Reading a nanobody's interface with rubredoxin

The starting design is a 124-residue nanobody that lies against a rubredoxin from Betaproteobacteria, using mainly its CDR3 loop and neighbouring framework. All structures and outcomes here are computed predictions, not measurements.

Target: MSDPGKKTLGAAGSETRSEGGGIGSGTDHGILGGAGPKMECGVCWQVYDPELGDEVWQIPPGTPFAALPPHWSCPHCSAQQERFLVLTE

Starting nanobody: QVQLVESGGGLVQAGDSLTLSCAASGRTFGILVMGWFRQHPGKEREFVASIEVSDGDTYYADSVKGRFTISRDDVKNMVYLQMNSLKPEDTAVYYCAARWPLLIGGIPQVKNYWGQGTQVTVSS

In silico complex, binder last:
Amino acid sequence: MSDPGKKTLGAAGSETRSEGGGIGSGTDHGILGGAGPKMECGVCWQVYDPELGDEVWQIPPGTPFAALPPHWSCPHCSAQQERFLVLTE
Amino acid sequence: QVQLVESGGGLVQAGDSLTLSCAASGRTFGILVMGWFRQHPGKEREFVASIEVSDGDTYYADSVKGRFTISRDDVKNMVYLQMNSLKPEDTAVYYCAARWPLLIGGIPQVKNYWGQGTQVTVSS
């Protein structure tokens, strides 16, 4: 089975400041207050909401996506973390 | 702006087949993924199936694998959900969805658009 070749998703190719520790202290008001953005599984569209955490993996509320255990995967379809997309609203 | 309109829902008996259709209009050029979700009474909306526009890769929820098939007509901007071997537990409102890319402050993000839904009722 050939790899579909979509894993790189050119649409996300602009390598933004991938410094995950880019703590915009003082000016990034949403980071600490909201625990970061919601993240959507690219495969099954399951949403990880940092304010709710994930009871399947026993992730407490308030856990940013970047702070998830390295082996965490989508609780619904097992997609790996790199398949998750930042969800606006 | 993307608008999605579902059709094809109805009342059927267990074991029957049904095809849902979704027509996309508006700024459809940038849609990355189209899919189907369903909402059972009193429950949250759940994923059913999706198809990637660029390569046609498909994904299915475990509960529908082998029974449901998603397909897309690029020319008509239509997506279909063929539902075979329907069961009473498939009774739900089915929603079409589209994933649209955004770039906000240099950060890639996605926004989802939703249709109004079409009722599927499977009697035993």

Residues are numbered sequentially along each chain, without an antibody numbering scheme. The binder's V33, F37, F47, A97, R99 and N112 surround target W45, while its V110 forms backbone hydrogen bonds with target V86 and T88. Each mutant is compared with the parent sequence, meaning the best design so far.

What follows from V to K at position 33, in CDR1? Prediction: the modelled interface is about unchanged, and the parent sequence stays. Like valine, lysine packs against target W45, and it adds hydrogen bonds to the backbone of target G42 and V43. However, the pose shifts and binder A97 leaves W45, so gains and losses may cancel.

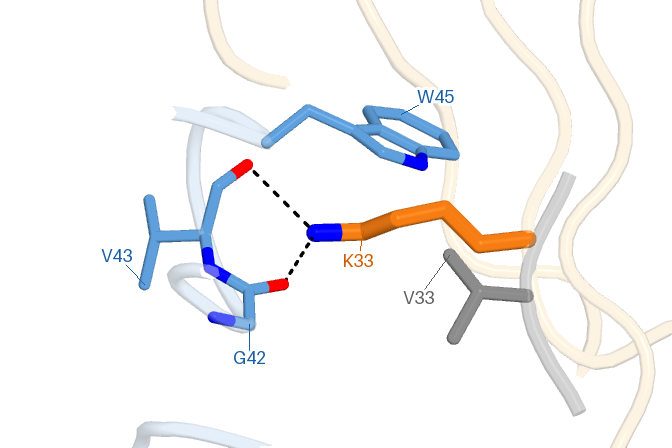
V to K at position 33 beside target G42, V43 and W45, with the old side chain gray, the new one orange and the target blue. In every panel, a dashed line is a polar contact in that particular model; some don't hold up in repeat predictions, and the text doesn't count them.

How does R to M at position 99, in CDR3, fare? Prediction: the modelled interface improves, and this mutant becomes the parent sequence. Methionine gives up arginine's salt bridge to target E40, its backbone hydrogen bonds and its contact with target L85, but still rests on target G42 and W45. Binder S50 now touches W45 and bonds to the backbone of target V43, while binder F47 reaches target H76. A neutral side chain may suit this spot because burying a charge costs favorable contact with water.

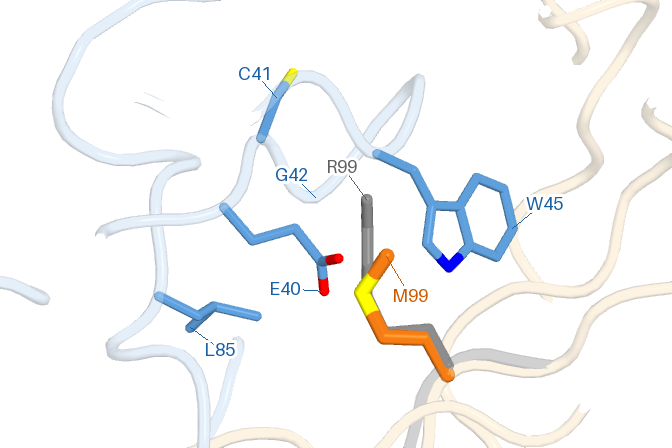
R to M at position 99, with target E40, C41, G42, W45 and L85.

What about V to L at position 110 with N to E at position 112, both in CDR3? Prediction: the modelled interface deteriorates sharply, with no reliable placement of the binder, and the pair is dropped. V110 packs against target L85 and L87, and N112 hydrogen-bonds to target E40 and W45. Leucine may fit poorly, or glutamate may repel E40; the effects cannot be separated.

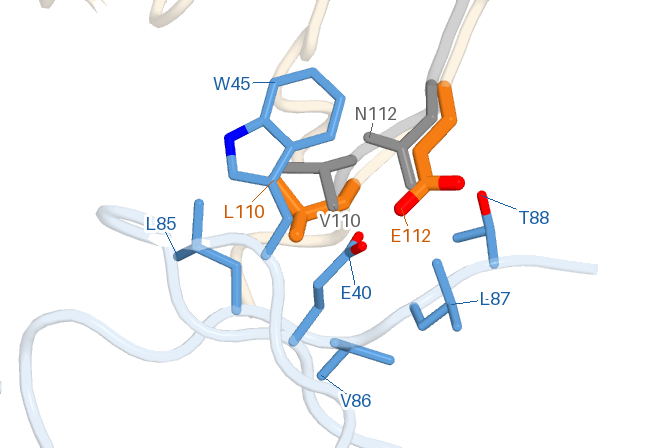
V to L at position 110 and N to E at position 112, with target E40, W45 and L85 through T88.

What does Y to K at position 59, in CDR2, do? Prediction: the modelled interface deteriorates and the pose becomes uncertain, so tyrosine stays. Its ring lies against target V43, a nonpolar surface that a flexible, charged lysine probably covers less well.

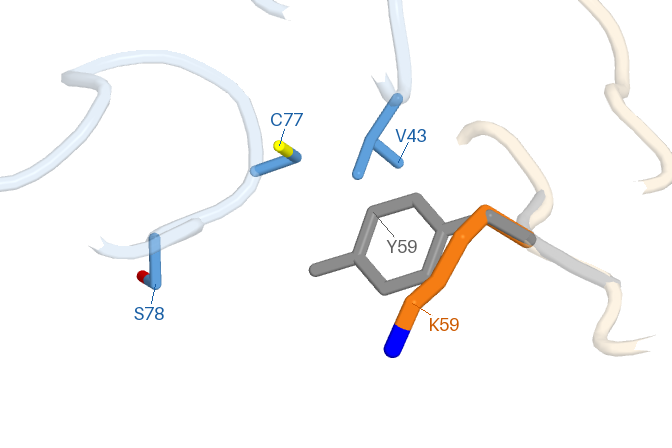
Y to K at position 59, overlaid on the earlier pose near target V43, C77 and S78.

Suppose we combine S to K at position 50, in CDR2, with L to N at position 102, in CDR3? Prediction: a large deterioration of the modelled interface leaves no dependable pose, and neither substitution is kept. The small S50 fits beside target V43 and W45, where lysine may lack room. L102 leans on target T88, and asparagine offers less nonpolar surface. Either could be responsible.

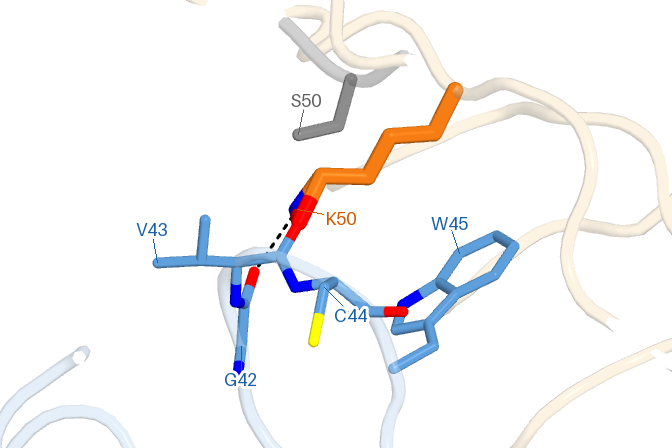
S to K at position 50, with target G42, V43, C44 and W45.

How do Q to S at position 109 and K to R at position 111 work together in CDR3? Prediction: the modelled interface improves greatly, giving a new parent sequence. Serine retains glutamine's contact with target V86 but loses its hydrogen bond to target T88. Arginine only grazes T88, much as lysine grazed target E89. Elsewhere, binder Y59 gains contacts with target C44 and H76, and binder I104 replaces L102 against T88. The benefit may be indirect, and neither substitution can claim it alone.

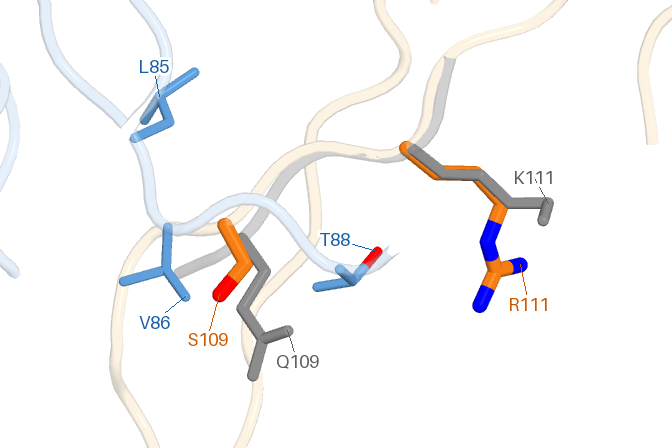
Q to S at position 109 and K to R at position 111, with target L85, V86 and T88.

What comes of P to L at position 101, in CDR3? Prediction: the modelled interface improves, and leucine is carried forward. Neither residue touches the target consistently, and binder Y59 loses its recent contacts, so the contacts do not explain the gain. Removing proline's backbone constraint may let the loop settle differently.

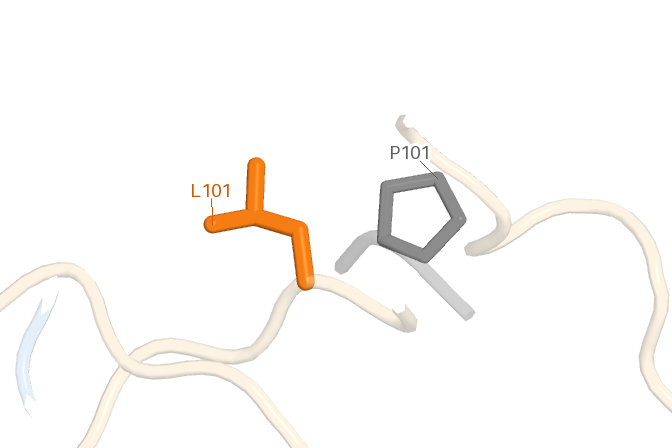
P to L at position 101, with no target residue close enough to draw.

And V to K at position 110 with N to F at position 112? Prediction: the modelled interface deteriorates severely, no trustworthy pose emerges, and the parent sequence stands. Lysine puts a charge where valine meets target L85 and L87, while phenylalanine cannot reproduce asparagine's hydrogen bonds to target E40 and W45. Both are plausible causes.

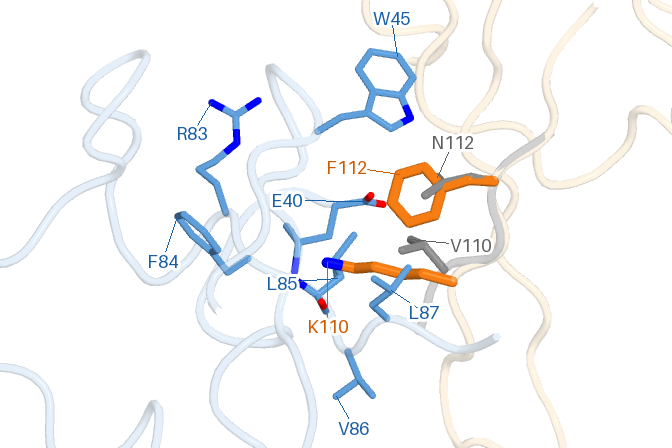
V to K at position 110 and N to F at position 112, overlaid on the earlier pose near target E40, W45 and R83 through L87.

What happens with G to N at position 30, in CDR1? Prediction: the modelled interface is essentially level, and the mutant is set aside. Neither residue makes lasting contact with the target, although the pose moves and binder R111 settles against target E89.

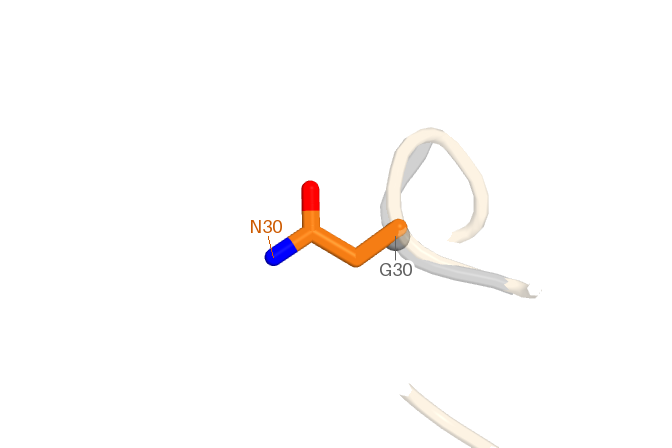
G to N at position 30, with no target residue in drawing range.

What if G to N at position 30 comes with N to D at position 112? Prediction: the modelled interface improves, and both enter the parent sequence. N30 still makes no steady contact. Aspartate loses the hydrogen bonds to target E40 and W45 and sits near E40's like charge, ordinarily a penalty. Since the substitution at 30 did little alone, the gain probably involves D112. The pose shifts, but the contacts offer no explanation for the improvement.

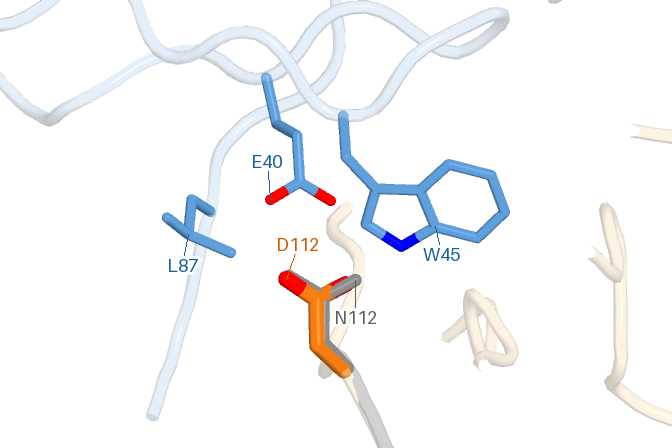
N to D at position 112, with target E40, W45 and L87.

Where does D to R at position 112 lead? Prediction: the modelled interface deteriorates, so aspartate remains. Arginine replaces the like-charge pairing with a salt bridge to target E40, and also contacts target W45 and L87. Yet the binder shifts and its F47 loses target H76. The longer side chain may buy local contacts at the expense of overall fit.

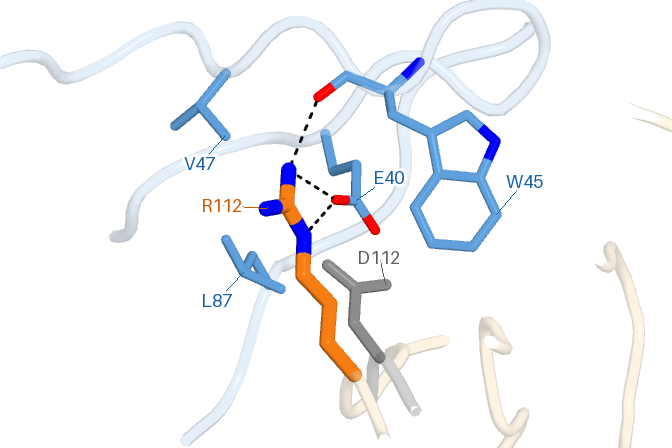
D to R at position 112, with target E40, W45, V47 and L87.

What results from M to K at position 99 with R to K at position 111? Prediction: the modelled interface deteriorates greatly, and both are discarded. K99 keeps methionine's packing and restores a salt bridge to target E40. K111 loses arginine's packing and backbone hydrogen bond at target E89, merely brushing target T88. The result fits a preference for a neutral residue at 99, but the loss at 111 could matter as much.

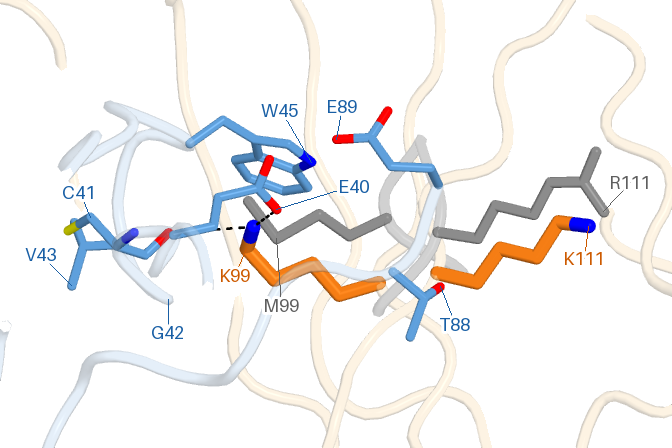
M to K at position 99 and R to K at position 111, with target E40 through V43, W45, T88 and E89.

How about D to E at position 55, in CDR2, with S to N at position 109? Prediction: little changes in the modelled interface, and the parent sequence is retained. Position 55 loses a faint contact with target K7. N109 keeps target V86 and adds target T88, but binder I104 leaves T88 and binder R111 stops packing on target E89, perhaps an even trade.

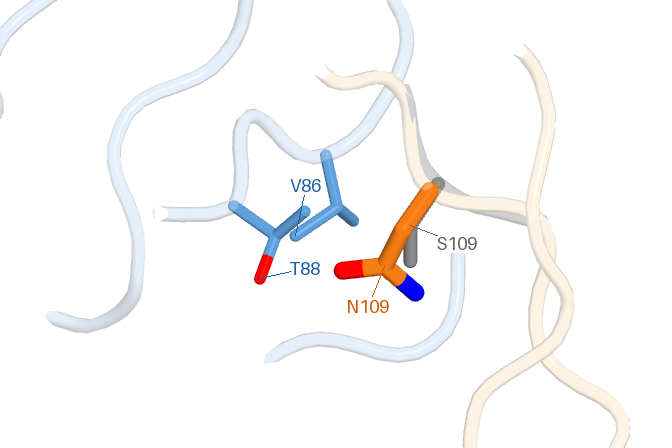
S to N at position 109, with target V86 and T88.

What is the effect of P to L at position 108, in CDR3? Prediction: the modelled interface holds roughly steady, and proline stays. Both residues only skim target L85 and V86, with leucine also brushing target T8. This position seems too peripheral for the added bulk to count.

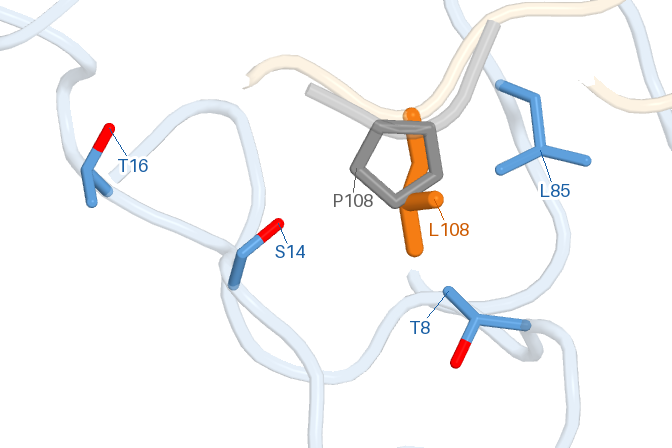
P to L at position 108, with target T8, S14, T16 and L85.

What do S to Q at position 50 and R to N at position 111 produce? Prediction: the modelled interface deteriorates markedly, and neither is adopted. Glutamine adds hydrogen bonds to target G42 and W45, but the pose shifts and binder F47 loses target H76. N111 bonds to target T88 in place of E89. Crowding at 50, the loss of arginine, or both may outweigh the new bonds.

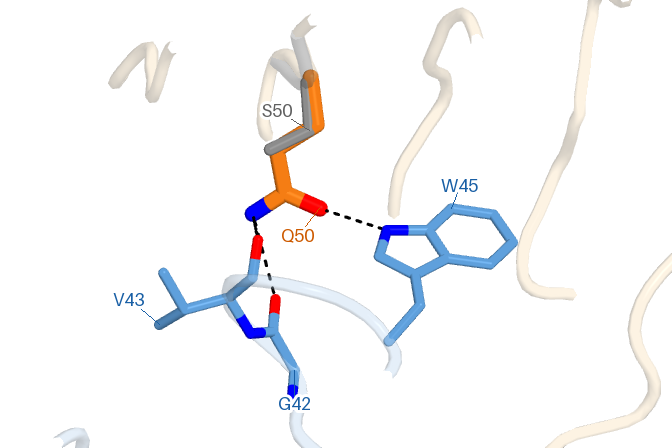
S to Q at position 50, with target G42, V43 and W45.

How does L to N at position 101 fare alongside D to Y at position 112? Prediction: the modelled interface deteriorates steeply, with no convincing pose, so the parent sequence is unchanged. L101 has no regular target contact but might support the loop, while tyrosine may be too bulky for aspartate's place beside target E40. The cause remains unresolved.

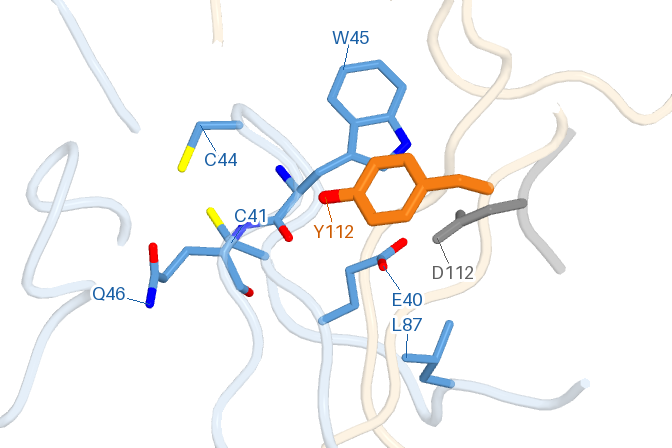
D to Y at position 112, overlaid on the earlier pose near target E40, C41, C44, W45, Q46 and L87.

What follows from V to W at position 33? Prediction: the modelled interface deteriorates heavily, and valine is kept. Tryptophan still meets target W45 and also reaches target K7 and G42, but binder F47 loses both W45 and target H76 as the pose moves. Since flexible lysine is tolerated here, the broad, rigid ring is the likely problem.

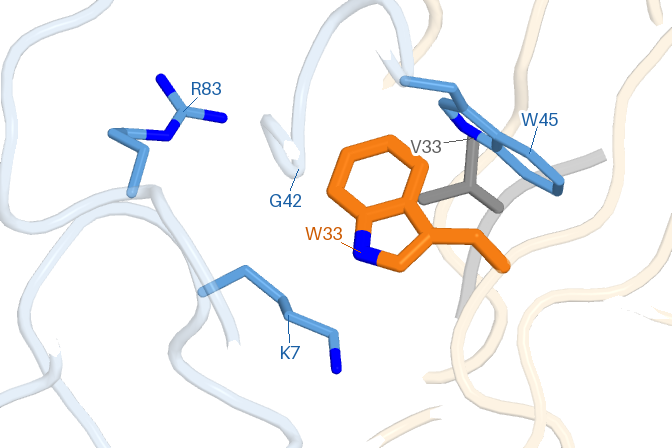
V to W at position 33, with target K7, G42, W45 and R83.

The best design overall carries G to N at position 30, R to M at 99, P to L at 101, Q to S at 109, K to R at 111 and N to D at 112. Its modelled interface is confidently placed and greatly improved over the start.

Final nanobody: QVQLVESGGGLVQAGDSLTLSCAASGRTFNILVMGWFRQHPGKEREFVASIEVSDGDTYYADSVKGRFTISRDDVKNMVYLQMNSLKPEDTAVYYCAAMWLLLIGGIPSVRDYWGQGTQVTVSS

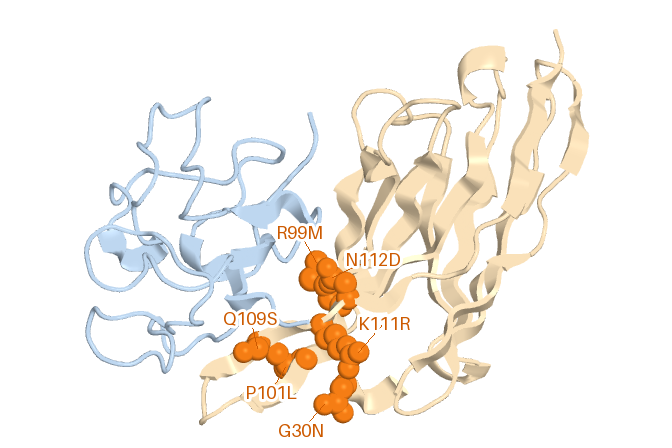
The final complex, with the target pale blue, the binder pale orange and the substituted side chains as orange spheres.

The predictions favor a largely nonpolar enclosure for target W45, built from binder V33, F37, F47, A97 and M99, with a small serine at 50 and tyrosine at 59 against target V43. Along target L85 through E89, they favor valine at 110 with its backbone pairing, and serine at 109 with arginine at 111, though these were changed only in pairs. Binder E52 also forms a salt bridge with target R83, and the short aspartate does best among the residues tried at 112. They disfavor a bulky ring at 33, lysine at 59 and, less certainly, longer side chains at 50 or 110. Salt bridges to target E40 are not worth chasing in these models: designs with one from position 99 or 112 fare worse than their counterparts without it.